Side-chain replacements in an antibody Fv against a DUF1330 domain-containing protein

The binder covers a surface of the DUF1330 domain-containing protein made of alanine-rich helices, a glycine-rich loop and neighbouring strands, with several acidic side chains exposed. No design was made or assayed, so all structures and binding effects are computed predictions.

Target: MPKGYVIITEDIKDPAGMAEYAKAAGPTMGGATILAVDQKAEVVEGTWHGTQTVVLEFPSVEAAREWYFSDAYQAAAKIRQSVADCNGVILSGFSS

Starting Fv: VH: EVQLLESGGGLVQPGGSLRLSCAASGFTLSGDATNWVRQAPGKGLEWVSSILPSGRTTYYADSVKGRFTISRDNSKNTLYLQMNSLRAEDTAVYYCAGYAASSFEAVWGQGTTVTVSS VL: DIQMTQSPSSLSASVGDRVTITCRSSQRNSLLINWYQQKPGKAPKLLIFVINFLESGVPSRFRGSGSETDFTLTISGLQPEDSATYYCQQSRYGILTFGGGTKVEIK

Co-folded model of the target and the binder:
Amino acid sequence: MPKGYVIITEDIKDPAGMAEYAKAAGPTMGGATILAVDQKAEVVEGTWHGTQTVVLEFPSVEAAREWYFSDAYQAAAKIRQSVADCNGVILSGFSS
Amino acid sequence: EVQLLESGGGLVQPGGSLRLSCAASGFTLSGDATNWVRQAPGKGLEWVSSILPSGRTTYYADSVKGRFTISRDNSKNTLYLQMNSLRAEDTAVYYCAGYAASSFEAVWGQGTTVTVSS
Amino acid sequence: DIQMTQSPSSLSASVGDRVTITCRSSQRNSLLINWYQQKPGKAPKLLIFVINFLESGVPSRFRGSGSETDFTLTISGLQPEDSATYYCQQSRYGILTFGGGTKVEIK
């Protein structure tokens, strides 16, 4: 089963508010592995949105979708969206 | 107030079956992943099983895989654990654990005791 | 397979002391480390999640820290009500792994 990935870029407007987001999101994250939370990504081509890039890995795309659209994560996501301008994507790893 | 309440524990012989229930009040179970965690007498915590919000994705510890089935009835806001082919090492207090999205709050039940003995 | 090695298995300390409990993962971690408190006859209570965030209502004397494979729970200014067993826990791909526990007793 291919892994699922979530990549979120965050143009953080309120750093203190991001801490509140982290508190709300943390309890929802048990299905993931956090691969990166990087505030100093090096842009090697083109332009890159945001000052922070988050990369999450899930056992499957369905697990990633279940997390992202869950009531618990969406409550946390409203906080994130109120304190940062964000882009996000769910993508699939390779098929077996 | 948000609460989880387990029930259905009891004494059962090896090879027997039990169905545990966990009723949620004050929040919706399907809002997040929900877990069963057990604790054998005098021992530490051991994760047993998880069910994701859709109810279609489930995970099991290797020690119970093939014998236990986690499920949820959303109309009753209740989590279940069907335990078959019970063994002496399944003797434990069984807790359900969830997360109340509306209050950003981890929730644990008080546990129900399962004893597997001849 | 991830193992969580927790030490010490027990400790005894006086009110006001600073207490440190350690937890080591057998594999490099992804930040999903939680800490729980359990009193005799009671359900576990979440104290800390994602290494260092306090759950609502948890006193600020509790602090989590660590990185990669080594994580700590520190209680600064131990109180009588902190007498309990403490567990670390890691989540990865929906699998939860608990440490063996540390029983904290008040002298």
């Amino acid at each position: 089963m291919p892994k699922g990935y979530v990549i979120i870029t965050e143009d953080i407007k309120d750093p203190a508010g991001m801490a509140e987001y982290a508190k709300a999101a943390g309890p929802t994250m048990g299905g993931a592995t956090i691969l990166a939370v990087d505030q100093k990504a090096e842009v090697v081509e083109g332009t890159w949105h945001g000052t922070q890039t988050v990369v999450l890995e899930f056992p499957s795309v369905e697990a990633a979708r279940e997390w992202y659209f869950s009531d618990a994560y969406q409550a946390a996501a409203k906080i994130r969206q109120s304190v940062a301008d964000c882009n996000g994507v769910i993508l699939s790893g390779f098929s077996s | 107030e948000v609460q989880l309440l387990e029930s259905g524990g009891g004494l059962v012989q090896p090879g027997g079956s039990l169905r545990l229930s966990c009723a949620a009040s004050g929040f919706t179970l399907s809002g997040d992943a929900t877990n069963w965690v057990r604790q054998a007498p005098g021992k530490g915590l051991e994760w047993v099983s998880s069910i994701l919000p859709s109810g279609r994705t489930t995970y099991y510890a290797d020690s119970v895989k093939g014998r236990f089935t986690i499920s949820r009835d959303n109309s009753k806001n209740t989590l279940y654990l069907q335990m078959n082919s019970l063994r002496a090492e399944d003797t434990a207090v069984y807790y359900c654990a969830g997360y109340a999205a509306s209050s950003f709050e981890a929730v644990w039940g008080q546990g129900t005791t399962v004893t597997v003995s001849s | 397979d991830i193992q969580m090695t927790q030490s010490p298995s027990s400790l005894s300390a006086s009110v006001g002391d600073r207490v440190t409990i350690t937890c080591r993962s057998s594999q490099r971690n992804s930040l999903l480390i939680n800490w729980y408190q359990q009193k005799p006859g009671k359900a576990p209570k979440l104290l800390i999640f994602v290494i260092n965030f306090l759950e609502s209502g948890v006193p600020s004397r509790f602090r989590g820290s660590g990185s990669e494979t080594d994580f700590t729970l520190t209680i600064s200014g131990l109180q009588p009500e902190d007498s309990a067993t403490y567990y670390c826990q890691q989540s990865r791909y929906g699998i939860l792994t608990f440490g063996g526990g540390t029983k904290v007793e008040i002298k």

Binder residues carry the prefix H: (heavy chain) or L: (light chain), target residues carry none, and numbering is sequential along each chain. Each round is compared with the working design, the best found up to that point.

1. With H:T57R, H:A101V, L:V50T and L:G94H, the modelled complex seems far more loosely bound. The starting residues hydrogen-bond to Glu66, lie against Asp71 and Ala72, touch Gly26 and bond to the Gly30 backbone, respectively. The variant has no reliable pose to explain the loss, and the starting design stays.

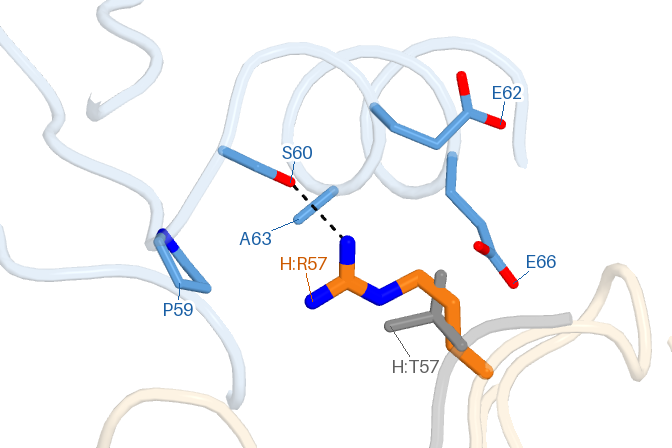
H:T57R near Glu62, Ala63 and Glu66, with the old side chain in gray, the new one in orange and target residues in blue. Here and below, any dashes link polar atoms that lie close in one sampled model; only those that persist from model to model count as bonds in the text.

2. For H:G31S, L:L32N, L:V50L and L:G94N, the predicted binding verdict is an improvement. L:Asn32 still touches Met29 and adds a hydrogen bond to its backbone, a plausible benefit of an amide beside an exposed loop. L:Leu50 stays on Gly26, L:Asn94 keeps the Gly30 backbone bond while reaching Gly31, and H:Ser31 keeps the backbone bond to Ala72 but not Asp71. All four enter the working design, their contributions unresolved.

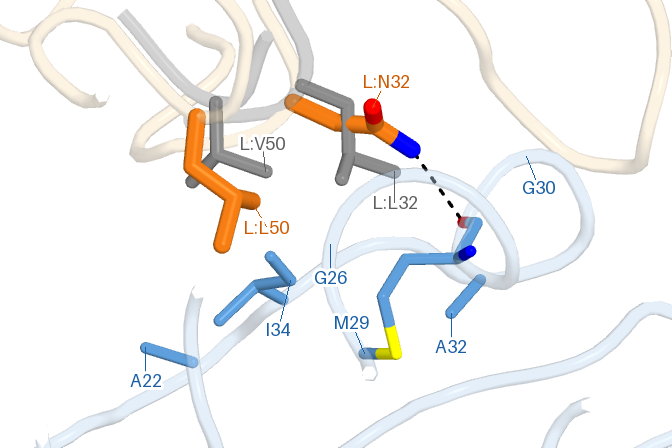
L:L32N and L:V50L beside Gly26, Met29, Gly30 and Ala32.

3. For H:D32G, H:S102D and L:N32L, the predicted outcome is a loss of affinity. H:Gly32 nearly loses touch with Ala72, and the restored L:Leu32 leans on Met29, Gly30 and Ala32 but cannot hydrogen-bond through its side chain. Either could contribute; H:102 has no persistent contact in either form. None is kept.

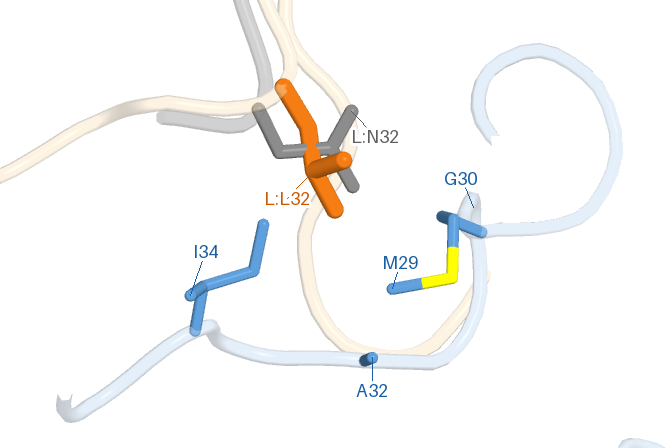
L:N32L beside Met29, Gly30 and Ala32.

4. H:T57I is predicted to improve binding. The threonine's hydrogen bond to Glu66 gives way to isoleucine packing against Glu62 and Ala63. Covering the alanine methyl and the glutamate's aliphatic stem appears to be worth more than an exposed polar bond. H:Ile57 joins the working design.

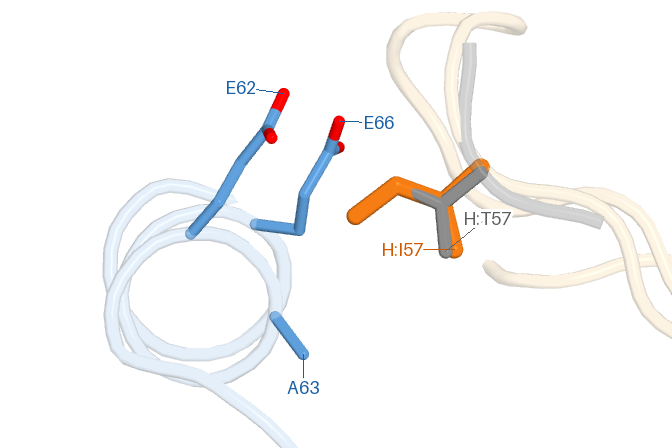
H:T57I beside Glu62, Ala63 and Glu66.

5. Checked in silico, H:S31R with H:F104Y and L:R92I looks like a major downgrade. H:Arg31 forms a salt bridge with Asp71, and H:Tyr104 touches Ala75 as well as Ala24, but L:Ile92 loses the hydrogen bond to Thr33. Nearby, H:Asp32 approaches the like-charged Asp71, and H:Tyr99 loses its Ala24 backbone bond and Thr28 contact. These disturbances may outweigh the salt bridge, and the set is dropped.

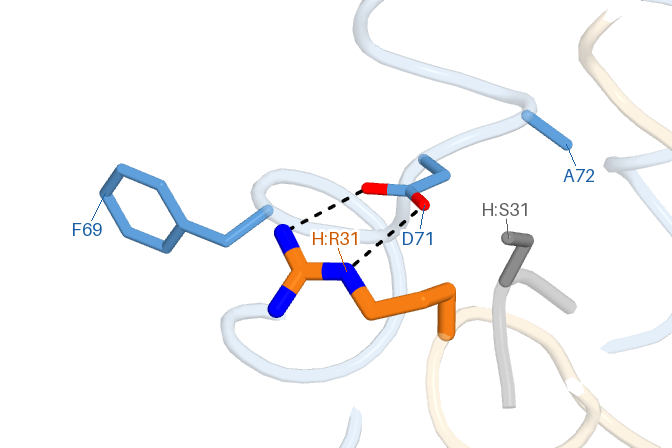
H:S31R beside Asp71 and Ala72.

6. With H:A106P, L:F53I and L:Y93F, the modelled complex seems more tightly bound. L:Phe93 gives up the tyrosine's hydrogen bonds to Lys3 and Glu57 yet packs against both, along with Phe58 and Pro59, suggesting that the ring matters more than the hydroxyl. L:Ile53 retains Ala22 and Lys23, H:Pro106 makes no lasting contact, and H:Ser31 gains a hydrogen bond to Asp71. All three are carried forward, with the credit undivided.

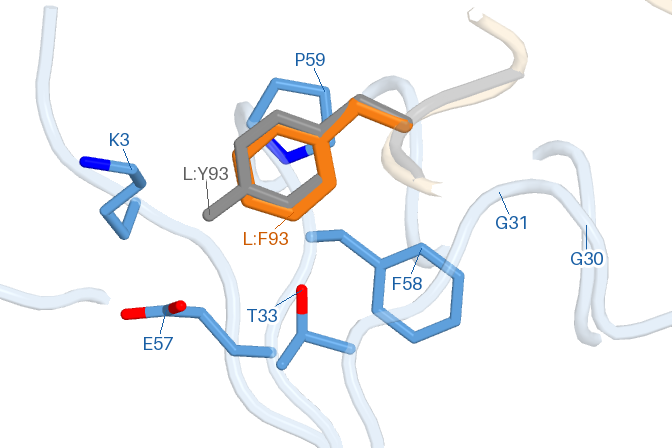
L:Y93F among Lys3, Glu57, Phe58 and Pro59.

7. For H:S31D, H:I57V, L:R92M and L:F93L, the computed verdict is worse binding. H:Asp31 places a negative charge beside Asp71, the shorter H:Val57 no longer reaches Ala63, and L:Met92 touches Thr33 without bonding to it. L:Leu93 loses Lys3 and the Gly30 backbone bond. Several small costs may add up, and the working design stands.

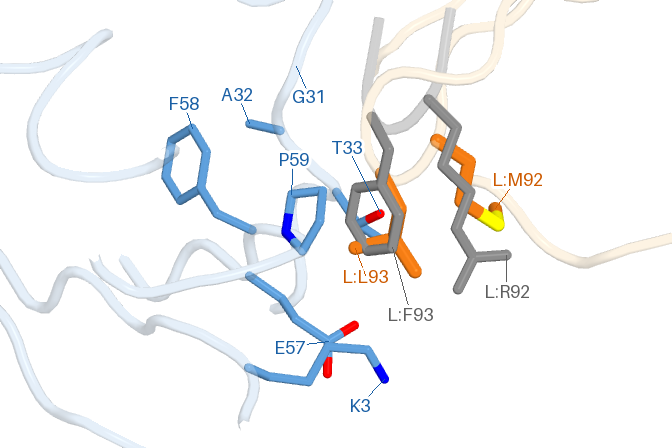
L:F93L and L:R92M near Lys3, Thr33, Glu57, Phe58 and Pro59.

8. For L:F49S, the prediction is essentially unchanged affinity. This framework phenylalanine covers Lys23, Gly26 and Pro27, whereas serine touches only Gly26. New contacts of H:Phe104 with Ile79 and L:Leu50 with Met29 may compensate, or the ring may simply contribute little. L:Phe49 stays.

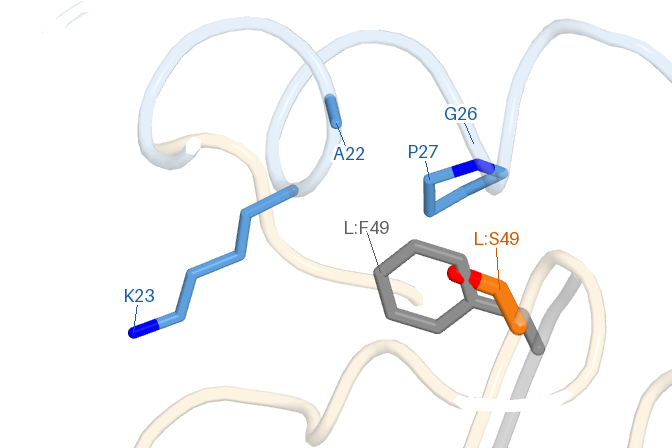
L:F49S beside Lys23, Gly26 and Pro27.

9. L:L31A, L:R92K and L:F93I together are predicted to weaken binding sharply. L:Ala31 still touches Ile34, and L:Lys92 rests on Thr33 without the hydrogen bond. L:Ile93 retains only Pro59 of the phenylalanine's partners, so a branched side chain seems a poor substitute for the flat ring, although it is not tested alone. The replacements are discarded.

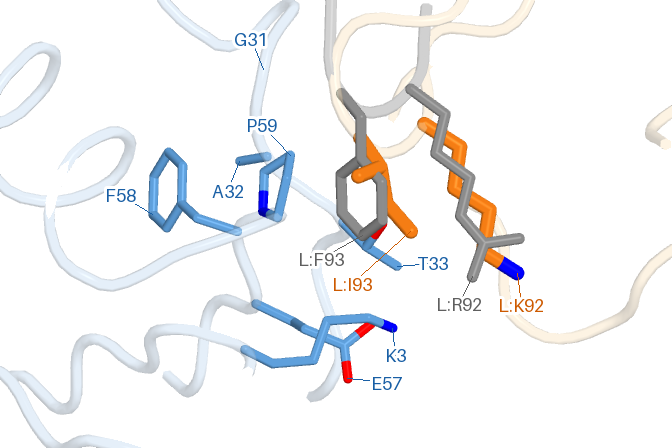
L:F93I and L:R92K near Thr33, Glu57, Phe58 and Pro59.

10. Evaluated by computation, L:R92D looks about even. Aspartate only grazes Gly30 and Thr33, and the arginine's hydrogen bond to Thr33 disappears, as does the L:Phe93 backbone bond to Gly30. Tolerance of a charge reversal suggests that the losses in rounds 5, 7 and 9 owe more to the accompanying replacements. L:Arg92 is retained.

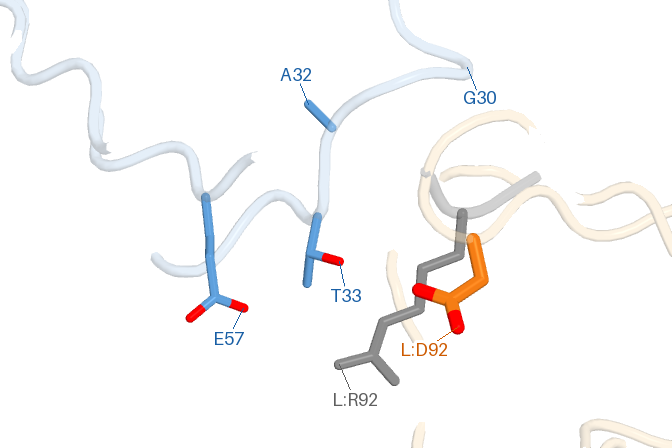
L:R92D near Gly30 and Thr33.

11. With H:L52I, the modelled complex seems much more loosely bound. Leucine lies against Ala63 and Glu66, but its isomer touches only Glu66, and the H:Ser54 backbone bond to Glu66 and the H:Ser31 bond to Asp71 are lost. Branching nearer the backbone probably spoils a close fit to the helix. H:Leu52 stays.

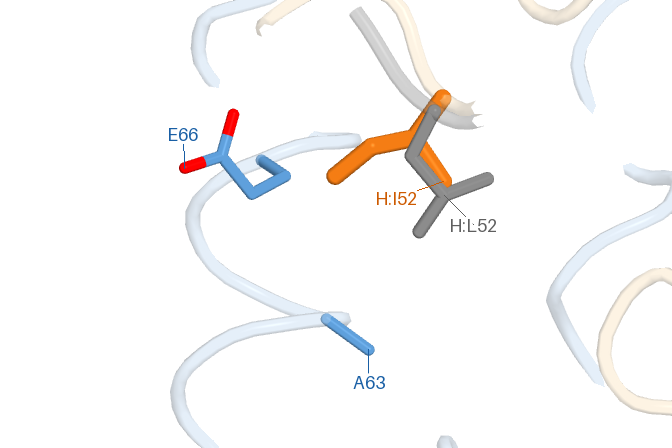
H:L52I beside Ala63 and Glu66.

12. For H:S31N, H:I57T, L:I53N and L:F93Y, the predicted verdict is far worse binding. The set alters the serine that bonds to Asp71, undoes the favourable replacement of round 4, and adds polar groups at the Ala22–Lys23 and Phe58–Pro59 patches. The model finds no dependable pose, leaving the cause uncertain, and nothing is adopted.

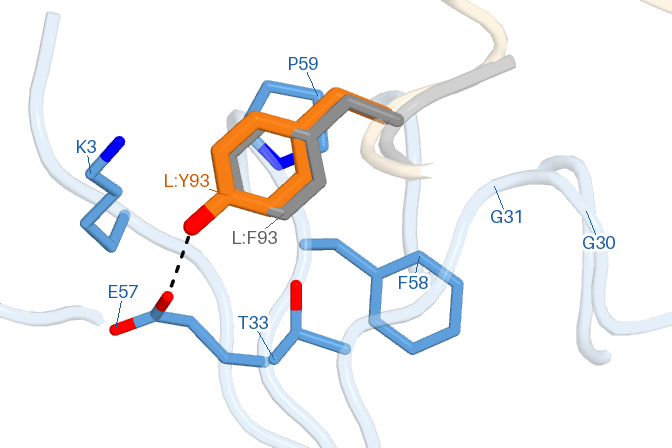
L:F93Y near Lys3, Glu57, Phe58 and Pro59.

13. For H:R56Y, H:A101R and L:S91R, the expected outcome is a large loss of affinity. Tyrosine cannot form the H:Arg56 salt bridge to Glu62, and the arginines replace small residues sitting against Ala72 and Gly30. Crowding is plausible, but the placement is too uncertain to confirm it. The working design is unchanged.

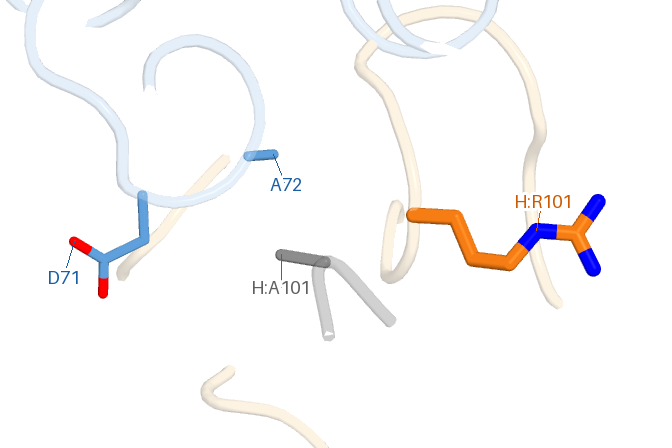
H:A101R near Asp71 and Ala72, with the variant laid onto the earlier design's pose.

14. H:S31D, H:D32N and H:S54R together are predicted to weaken binding. H:Asp31 trades the serine's hydrogen bond to Asp71 for a like-charge encounter, while H:Asn32 stays on Ala72. H:Arg54 keeps the backbone bond to Glu66 but loses the hydroxyl's bond and approaches Arg65. Repulsion at both sites is a likely cost, and the set is rejected.

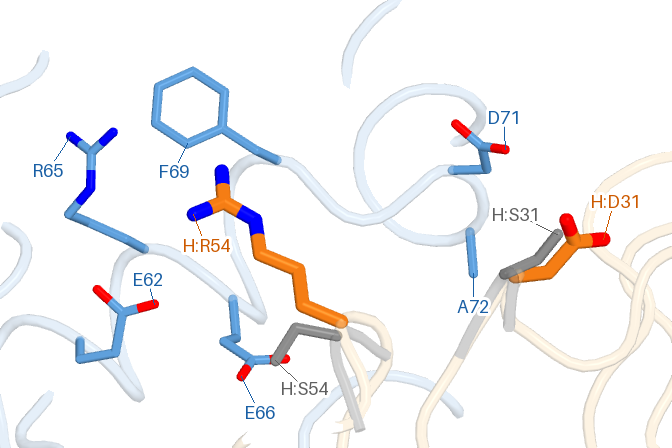
H:S31D and H:S54R near Arg65, Glu66, Asp71 and Ala72.

15. In silico, H:L52P with L:S91G, L:R92K and L:N94L looks like a severe downgrade. The original residues contact Ala63 and Glu66, Gly30, Thr33 and the Gly30 backbone, respectively. No trustworthy pose emerges; the sensitivity of H:52 in round 11 makes the proline a suspect, but only that. None is carried forward.

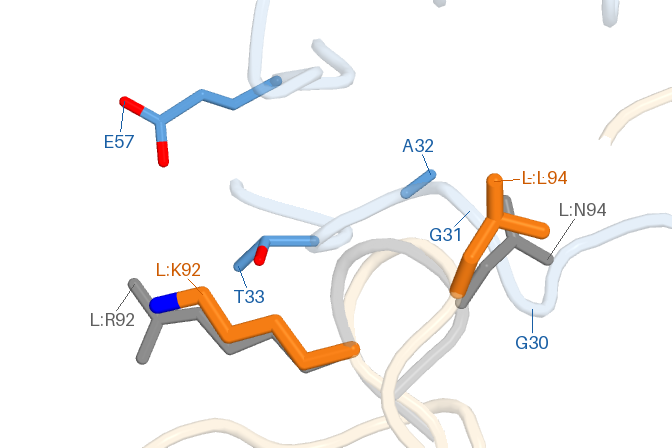
L:R92K and L:N94L near Gly30, Gly31 and Thr33, with the variant laid onto the earlier design's pose.

16. With H:L52R, the modelled complex seems far more loosely bound. Arginine keeps both of leucine's contacts and adds a salt bridge to Glu66 and a hydrogen bond to the Ala63 backbone, while H:Ser31 loses its Asp71 bond. The contacts do not explain so large a loss; burying a bulky, charged group may cost more than its bonds return. H:Leu52 remains.

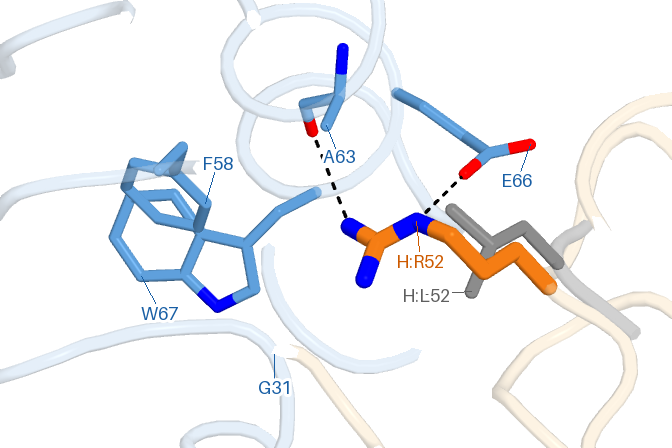
H:L52R beside Ala63 and Glu66.

17. For H:P53A, L:R92S and L:F93N, the computed verdict is poorer binding. H:Ala53 only brushes Glu66, which proline packs against, and the H:Arg56 salt bridge to Glu62 opens. L:Ser92 preserves the Thr33 bond, while L:Asn93 bonds to the Gly31 backbone and packs only on Pro59. Reduced packing in both chains may be responsible, and the working design holds.

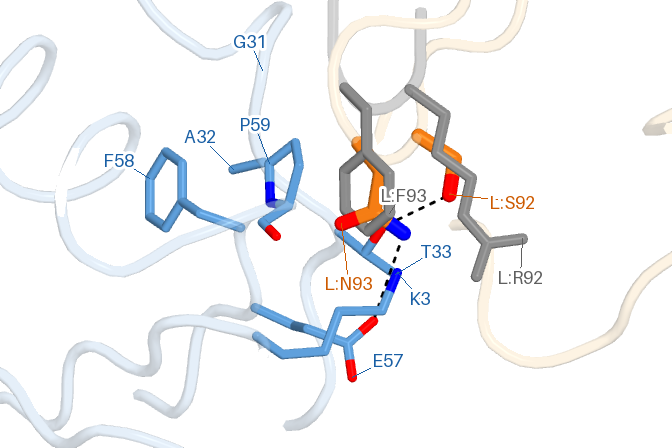
L:F93N and L:R92S near Gly31, Thr33, Phe58 and Pro59.

18. For H:L52K, L:F49I and L:F93Y, the predicted outcome is a steep loss of affinity. H:Lys52 leaves Ala63 and scarcely meets Glu66, while L:Ile49 keeps the phenylalanine's partners. L:Tyr93 hydrogen-bonds to Glu57 but loses Lys3, Phe58, Pro59 and Gly30. Losing H:Leu52 could suffice, given rounds 11 and 16, though the tyrosine may contribute. The set is not kept.

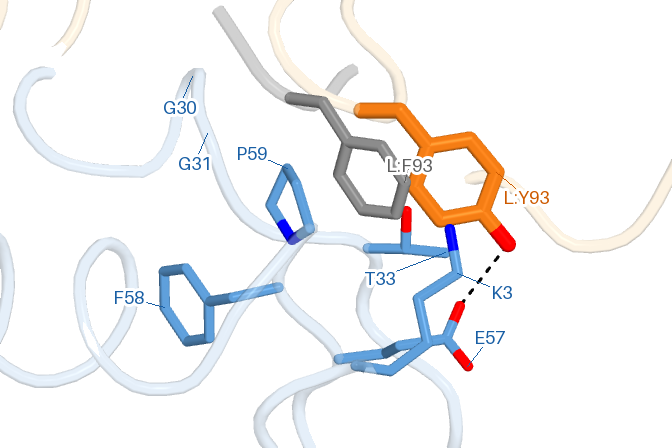
L:F93Y beside Glu57, Phe58 and Pro59.

The best design overall comes from round 6 and carries H:G31S, H:T57I, H:A106P, L:L32N, L:V50L, L:F53I, L:Y93F and L:G94N. It is predicted to bind far better than the start, with a confidently modelled interface.

Final Fv: VH: EVQLLESGGGLVQPGGSLRLSCAASGFTLSSDATNWVRQAPGKGLEWVSSILPSGRITYYADSVKGRFTISRDNSKNTLYLQMNSLRAEDTAVYYCAGYAASSFEPVWGQGTTVTVSS VL: DIQMTQSPSSLSASVGDRVTITCRSSQRNSLNINWYQQKPGKAPKLLIFLINILESGVPSRFRGSGSETDFTLTISGLQPEDSATYYCQQSRFNILTFGGGTKVEIK

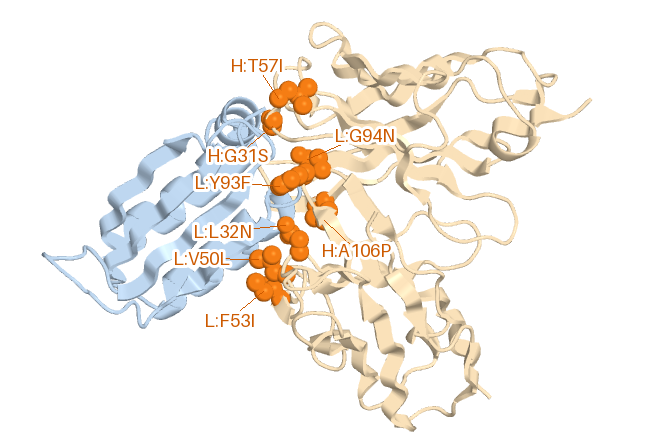
The final complex, with the target in pale blue, the binder in pale orange and side chains that differ from the start as orange spheres.

The predictions favour nonpolar packing on the helix bearing Glu62, Ala63 and Glu66: leucine specifically at H:52 and isoleucine at H:57, the two preferences established by single replacements. Around them, H:Ser54 bonds to Glu66 and H:Arg56 pairs with Glu62.

Evidence from combined replacements favours phenylalanine at L:93 across Lys3, Glu57, Phe58 and Pro59, serine at H:31 beside Asp71, and asparagines at L:32 and L:94 along the Met29–Ala32 loop. H:Tyr99 and H:Phe104 cover the helix around Ala24 but are not tested alone, whereas L:49 and L:92 each tolerate a drastic change.

The models argue against branching near the backbone or a positive charge at H:52, and more tentatively against like charges beside Asp71 or Arg65, bulk at H:101 and L:91, and loss of the L:93 ring. On this acidic surface, an added salt bridge does not by itself predict tighter binding.